The starting design is a 119-residue nanobody aimed at an anti-sigma factor antagonist from Prevotella sp., and it has no reliably predicted way of sitting on that target.

Target sequence: MFKITLSEQTEKLVFILVGDLDNAASPEAARGFEPVFERTDCNVLIDCTELNYISSSGLRILLNLYKHTHANHHWVTLKGMSNEVREVLVLGGFLQLFLTED

Starting nanobody: QVQLVESGGGLVQAGGSLRLSCAASGSIEGLFSMGWYRQAPGKQRELVAAIFSGGITEYADSVKGRFTISRDNAKNTVYLQMNSLKPGDTAVYYCNLELIFGRPVYEYWGQGTQVTVSS

Computed backbone of the complex, before any changes:
């Protein structure tokens, strides 16, 4: 089960991810992140506190968020990643693209 | 500057196999991913397969189990082994490289190689 919620959309976009961002959930996640691609003026925070898993297609979604925000001189912060999710980003070489928070 | 050189495309009967190669030349420090996209006439370019710096692979659902991506670390070359080819795999296949240099990710594309699968 996967859920994405846009919880703030004024000065920055804040998303809360819950569950497993696997291949089956990726279309829902891509739709949930659409507000990012409609703007060029904001940073993004993704609350991963309740995110249990991320697949290769989930990593592609995060990469696309990075590419859009970075091209517009903004950034993506990943908050509260589990050790399991963090290891996937490290092994994929992605972690250096993002700011991180506890 | 990075240049990508693709090879291995061509005409093949349905059920056959092809192997695509893509060699990166130039400075590739901070390599992030290499892989393949394809574009059929009238369609959008779509991901086929990619391999990331940490060795994680990504495949389109339509090719899983039939295609395999691999990398020769010594030559900065990726290969796409395409087995059990179908007419629906007919497209121009483009090599893609995403390279981290400091903060920006730079994208590079090959010129494209035609793959045609006849019935």
């Amino acid at each position: 089960m996967f859920k994405i919620t846009l919880s703030e959309q004024t000065e920055k976009l804040v998303f809360i991810l819950v569950g497993d961002l696997d291949n089956a959930a990726s279309p829902e996640a891509a739709r949930g992140f659409e507000p990012v691609f409609e703007r060029t003026d904001c940073n993004v925070l993704i609350d991963c506190t309740e995110l249990n898993y991320i697949s290769s297609s989930g990593l592609r979604i995060l990469l696309n968020l990075y590419k859009h925000t970075h091209a517009n001189h903004h950034w993506v912060t990943l908050k509260g990643m589990s050790n399991e999710v963090r290891e996937v980003l490290v092994l994929g070489g992605f972690l250096q693209l993002f700011l991180t928070e506890d | 500057q990075v240049q990508l050189v693709e090879s291995g495309g061509g005409l093949v009967q349905a059920g056959g196999s092809l192997r695509l190669s893509c060699a990166a030349s130039g400075s590739i420090e901070g390599l992030f991913s290499m892989g393949w996209y394809r574009q059929a006439p009238g369609k959008q370019r779509e991901l086929v397969a990619a391999i990331f710096s940490g060795g994680i692979t990504e495949y389109a659902d339509s090719v899983k189990g039939r295609f395999t991506i691999s990398r020769d670390n010594a030559k900065n070359t990726v290969y796409l082994q395409m087995n059990s080819l179908k007419p629906g795999d007919t497209a121009v296949y483009y090599c893609n490289l995403e390279l981290i240099f400091g903060r920006p990710v730079y994208e590079y594309w090959g010129q494209g190689t035609q793959v045609t699968v006849s019935s």

All structures and binding effects here are computed from modelled interfaces, not measured. Residues are numbered sequentially along each chain, without an antibody numbering scheme. Each mutant is compared with the parent, the best design so far, and replaces it only by improving on it.

Problem: Would changing the binder's phenylalanine 52 to tyrosine and isoleucine 56 to phenylalanine make predicted binding worse or better?

Solution: Worse. Both CDR2 side chains grow, but neither parent nor mutant docks convincingly, so contacts cannot explain the loss.

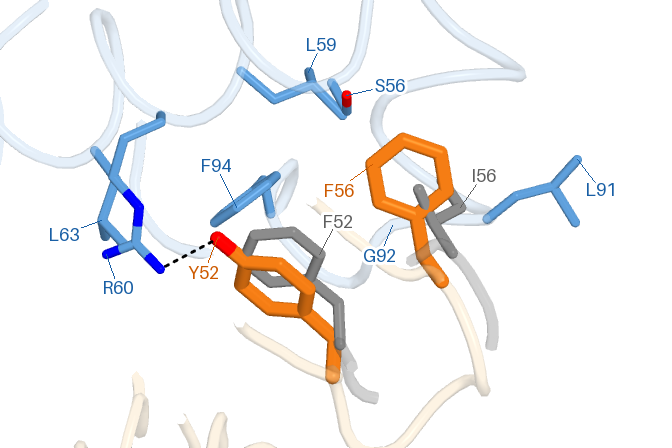
Phenylalanine 52 to tyrosine and isoleucine 56 to phenylalanine near target Leu59, Arg60 and Leu91, with old side chains gray, new ones orange and target residues blue. The close-ups each come from a single predicted structure, whose polar contacts are dashed; a bond that most other predictions lack is treated as absent in the text.

Problem: Do isoleucine 56 to valine and glutamate 98 to tyrosine weaken the modelled interaction?

Solution: Yes, they weaken it. CDR2 loses a little bulk and CDR3 a negative charge, but with the pose still uncertain, neither can be singled out.

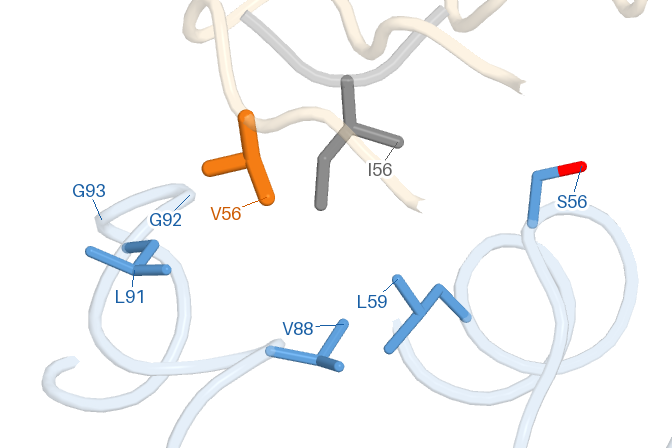
Isoleucine 56 to valine, with target Ser56, Leu59 and Leu91.

Problem: Are arginine 103 to tryptophan and proline 104 to glycine bad news for predicted binding?

Solution: No, they are good news, and this mutant becomes the parent. A credible pose emerges, with the backbone of Trp103 in CDR3 hydrogen bonding to the target's helical Tyr66. Gly104 makes no lasting contact, though replacing rigid proline may let the loop settle. The credit belongs to the pair.

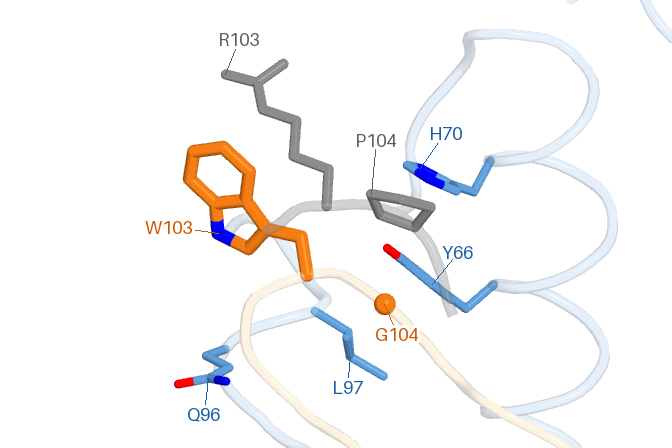
Arginine 103 to tryptophan and proline 104 to glycine, with target Tyr66, His70, Gln96 and Leu97.

Problem: Would threonine 57 to aspartate help or hurt predicted binding?

Solution: Neither. This CDR2 residue only grazes the target's Ser56 before and after, so the added charge probably has little to act on.

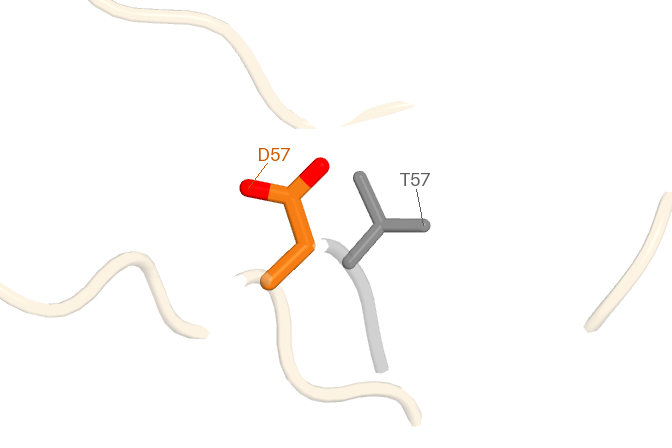
Threonine 57 to aspartate, with no target residue close enough to draw.

Problem: Does glutamate 29 to serine loosen the modelled interaction?

Solution: No, it is essentially unaffected. Neither side chain at this CDR1 position keeps in contact with the target, and the charge appears dispensable.

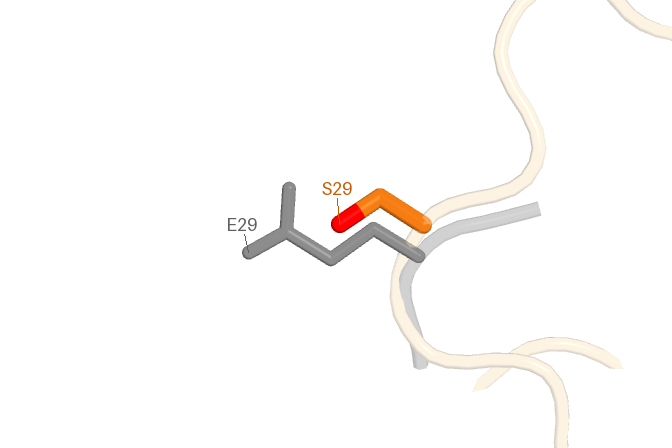
Glutamate 29 to serine, with the old binder laid onto the new pose and no target residue near enough to show.

Problem: Is it bad news to combine phenylalanine 32 to leucine, phenylalanine 52 to histidine and glycine 102 to tyrosine?

Solution: Yes, predicted binding is far worse. In the parent, Phe32 rests against target Leu63 and Phe94, Phe52 meets target Ser56 and Arg60, and the Gly102 backbone hydrogen bonds to target Gln96. With all three CDRs altered, the pose becomes uncertain, and any of the mutations could be responsible.

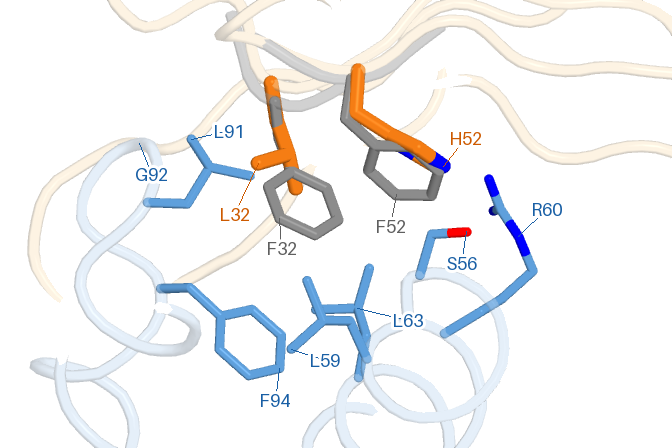
Phenylalanine 32 to leucine and phenylalanine 52 to histidine, laid onto the parent's pose near target Ser56, Arg60, Leu63 and Phe94.

Problem: Would glycine 30 to isoleucine and glycine 102 to leucine make the binder worse or better?

Solution: Worse, the prediction says. The parent's Gly30 brushes target Gly92 and its Gly102 bonds to target Gln96, whereas the mutant has no dependable pose. Glycine allows tight turns and close approaches that larger residues may obstruct, though neither site is tested alone.

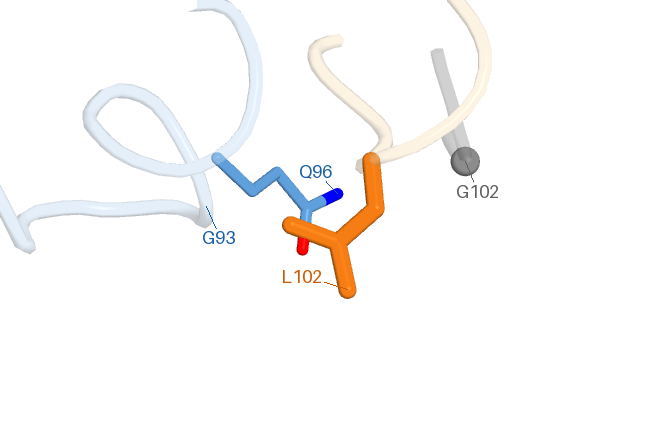
Glycine 102 to leucine, laid onto the parent's pose beside target Gly93 and Gln96.

Problem: Do glycine 30 to asparagine, serine 53 to leucine and phenylalanine 101 to glycine weaken the computed interaction?

Solution: Yes, greatly, and the pose is again uncertain. In the parent, Gly30 skims target Gly92, Ser53 skims target Leu91 and Gly92, and Phe101 holds no contact. Such light contacts hardly explain the loss, which may instead reflect altered loop shapes.

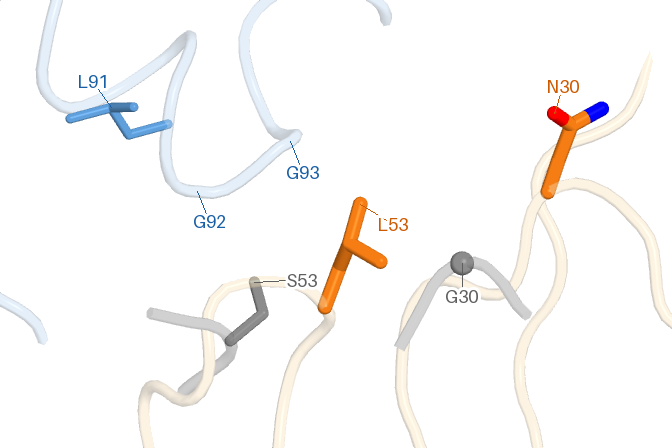
Serine 53 to leucine and glycine 30 to asparagine, with target Leu91, Gly92 and Gly93.

Problem: Is serine 53 to leucine, on its own, bad news for predicted binding?

Solution: No, neither good nor bad. Leucine turns a glancing touch into hydrophobic packing against the target's Leu91, without a net benefit. The previous loss therefore seems to need the mutation at binder position 30 or 101.

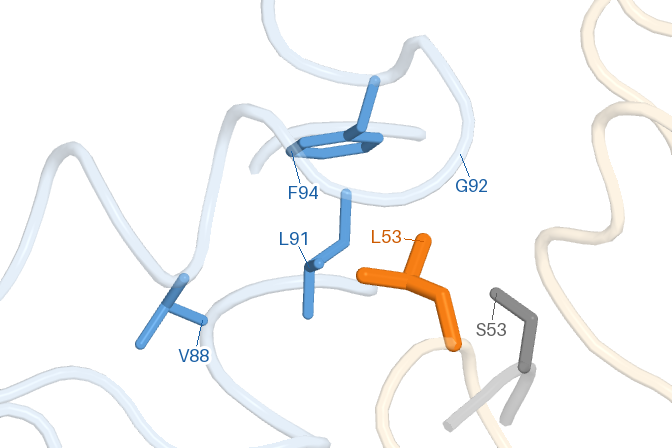
Serine 53 to leucine, with target Val88, Leu91, Gly92 and Phe94.

Problem: Would leucine 31 to isoleucine leave predicted binding worse or better?

Solution: About the same. This CDR1 residue gives up a faint touch on target Gly92, while the binder's Ser53 gains a hydrogen bond to that glycine's backbone. The changes may offset each other.

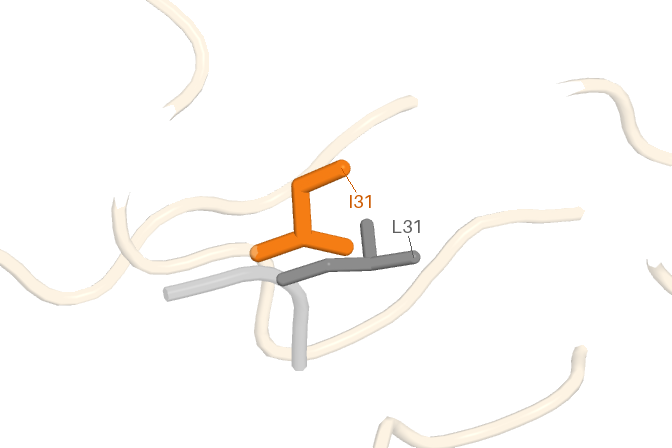
Leucine 31 to isoleucine, with no target residue within drawing range.

Problem: Does phenylalanine 32 to isoleucine weaken the modelled interaction?

Solution: No, it tightens greatly, and this mutant becomes the parent. Ile32 in CDR1 lies against target Leu63 and Phe94, just as the ring does. The gains come in CDR2: Phe52 now presses on target Leu59 and Gly92, and Gly54 forms a backbone-to-backbone hydrogen bond with target Leu91. The smaller side chain plausibly still covers the hydrophobic patch while letting the neighbouring loop draw closer.

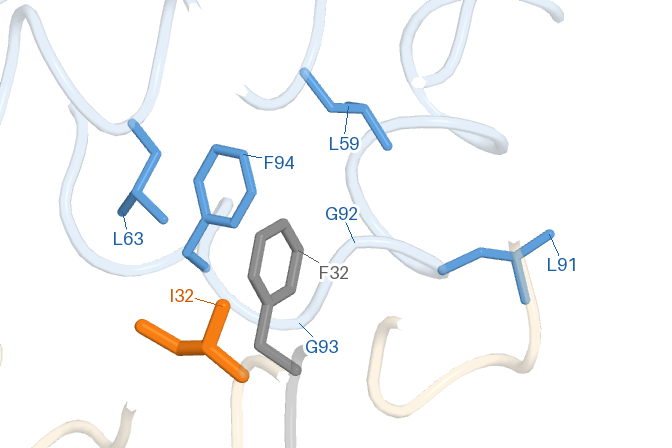
Phenylalanine 32 to isoleucine, with target Leu59, Leu63, Leu91 and Phe94.

Problem: Is phenylalanine 101 to valine bad news for the binder?

Solution: No, predicted binding hardly moves. Neither residue at this CDR3 position steadily engages the target, so the ring seems unnecessary.

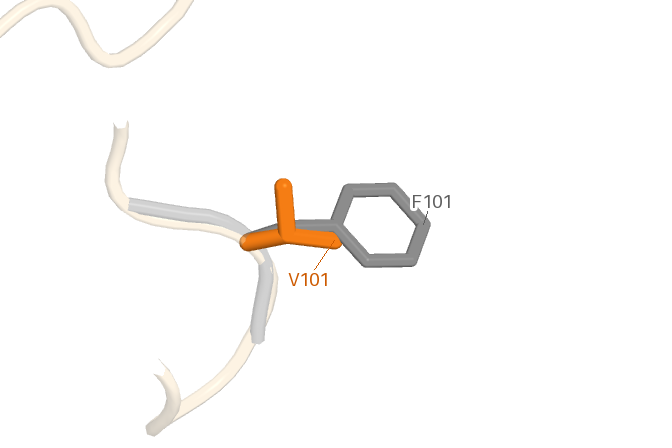
Phenylalanine 101 to valine, with no target residue close enough to appear.

Problem: Would isoleucine 32 to phenylalanine, serine 53 to leucine and tryptophan 103 to arginine make predicted binding worse or better?

Solution: Far worse. Phe32 keeps its partners and Leu53 leans on target Gly92, but the CDR2 contacts that came with Ile32 vanish. The parent's Trp103 nestles against target His70, Trp75 and Leu97. Arginine keeps the backbone bond to target Tyr66 and adds one to the backbone of target Leu97, yet loses that packing and the bond to His70. Both reversions probably contribute.

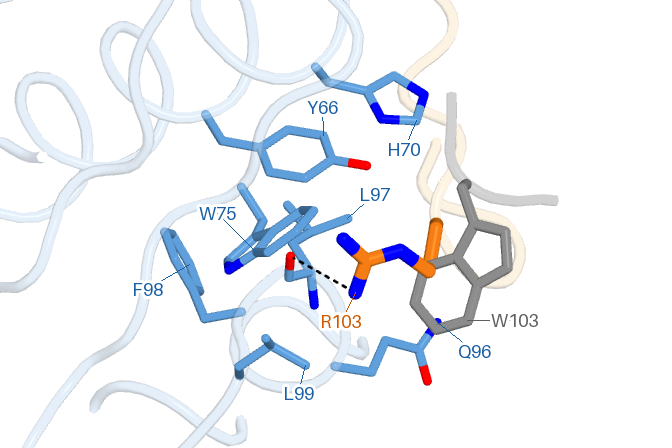
Tryptophan 103 to arginine, with target Tyr66, His70, Trp75 and Leu97.

Problem: Do glutamate 29 to serine, leucine 99 to lysine and phenylalanine 101 to valine weaken the computed interaction?

Solution: No, it tightens, and all three are carried into a new parent. None of these positions has a steady target contact before or after, so contacts leave the gain unexplained. Ser29 and Val101 are each neutral alone on earlier parents, which points to Lys99 in CDR3 or to the combination.

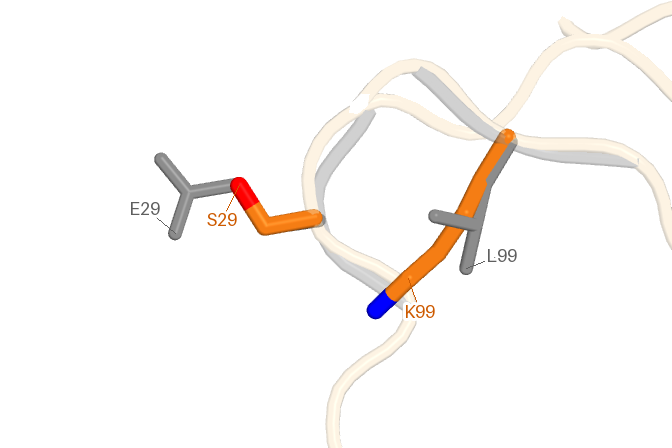
Glutamate 29 to serine and leucine 99 to lysine, with no target residue near enough to draw.

Problem: Is serine 53 to alanine bad news for predicted binding?

Solution: Yes, it is. Serine lightly touches target Leu91, Gly92 and Gly93, while alanine reaches only Leu91. Since leucine is tolerated here on an earlier parent, lost reach may matter more than the hydroxyl itself.

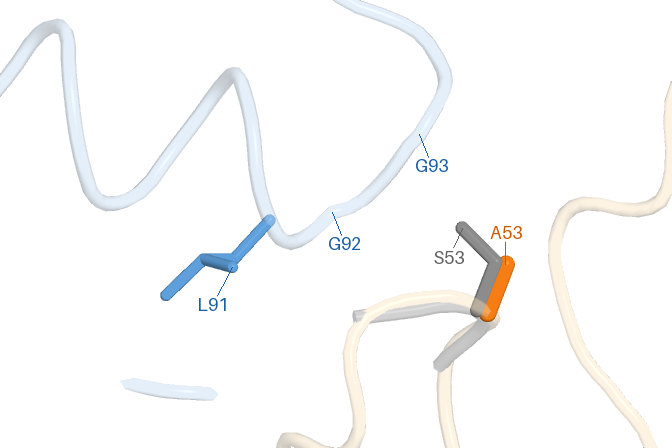
Serine 53 to alanine, with target Leu91, Gly92 and Gly93.

Problem: Would glycine 54 to leucine, tryptophan 103 to leucine and glutamate 107 to aspartate help or hurt predicted binding?

Solution: They hurt badly. Leu54 meets target Leu91 but gives up the backbone bond to it. Leu103 keeps its backbone bonds to target Tyr66 and His70 but loses tryptophan's packing. The shorter Asp107 keeps the salt bridge to target Lys67 but no longer lies along it. Elsewhere, the binder's Val105 gains target Leu63, while its Phe52 and Glu58 leave target Leu59 and Ser56 respectively. The damage may well be shared.

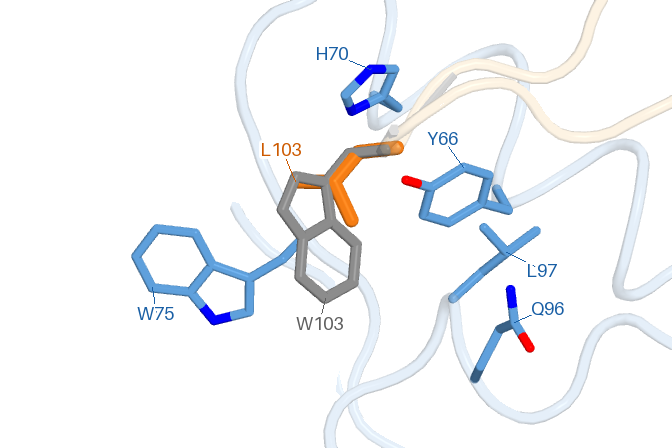
Tryptophan 103 to leucine, with target Tyr66, His70, Trp75 and Leu97.

Problem: Does valine 105 to aspartate weaken the modelled interaction?

Solution: Yes, greatly. Valine in CDR3 sits against target Tyr66 and Lys67; aspartate adds a salt bridge to the lysine but loses the tyrosine. The interface shifts too: binder Phe52 trades target Leu59 for Arg60, and binder Ile100 trades target Phe94 for Tyr66. The binder's Glu98 and Glu107 already pair with that lysine in the parent, so another acid probably cannot repay the lost hydrophobic contact.

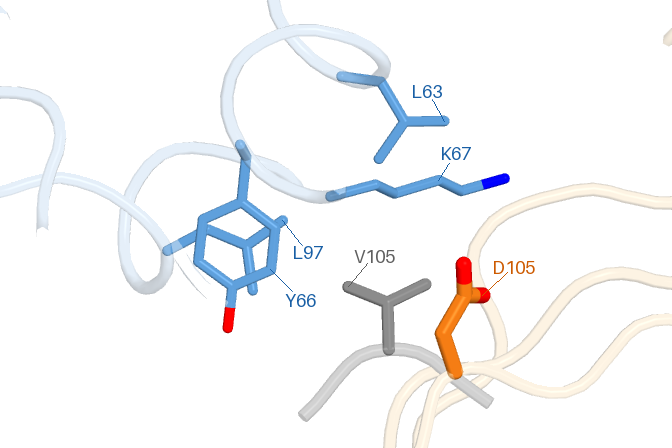
Valine 105 to aspartate, with target Leu63, Tyr66, Lys67 and Leu97.

The best design overall carries Ser29, Ile32, Lys99, Val101, Trp103 and Gly104. It is predicted to bind far better than the start, through a confidently modelled interface.

Final nanobody: QVQLVESGGGLVQAGGSLRLSCAASGSISGLISMGWYRQAPGKQRELVAAIFSGGITEYADSVKGRFTISRDNAKNTVYLQMNSLKPGDTAVYYCNLEKIVGWGVYEYWGQGTQVTVSS

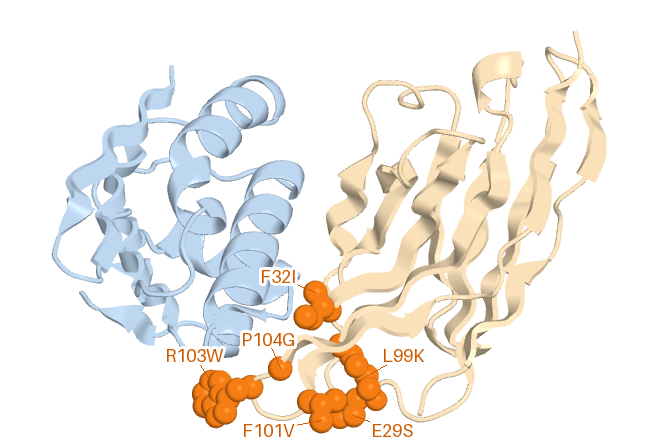
The final complex, with the target pale blue, the binder pale orange and side chains that differ from the start as orange spheres.

The predictions favor hydrophobic cover of this target's largely helical face. Binder Ile32 suits target Leu63 and Phe94 better than phenylalanine does. Around it, binder Phe52 covers target Leu59, Gly92 and Phe94, binder Ile56 covers target Ser56, Leu59 and Leu91, and binder Ile100 covers target Phe94, Gln96 and Leu97. A broad aromatic at binder position 103 appears to suit target His70, Trp75 and Leu97, with nonpolar Val105 beside target Tyr66.

Backbone hydrogen bonds link binder Gly54 to target Leu91, binder Thr57 to target Ser56, and binder Trp103 to target Tyr66 and His70. The binder's Glu58, Glu98 and Glu107 balance the target's Arg60 and Lys67, though none is tested alone.

Binder positions 29, 31, 57 and 101 tolerate the single mutations tried. The predictions argue against aspartate at 105, alanine at 53 and a return to phenylalanine at 32. More tentatively, since these changes come only in combinations, they favor keeping Trp103 and the glycines at 30, 54 and 102.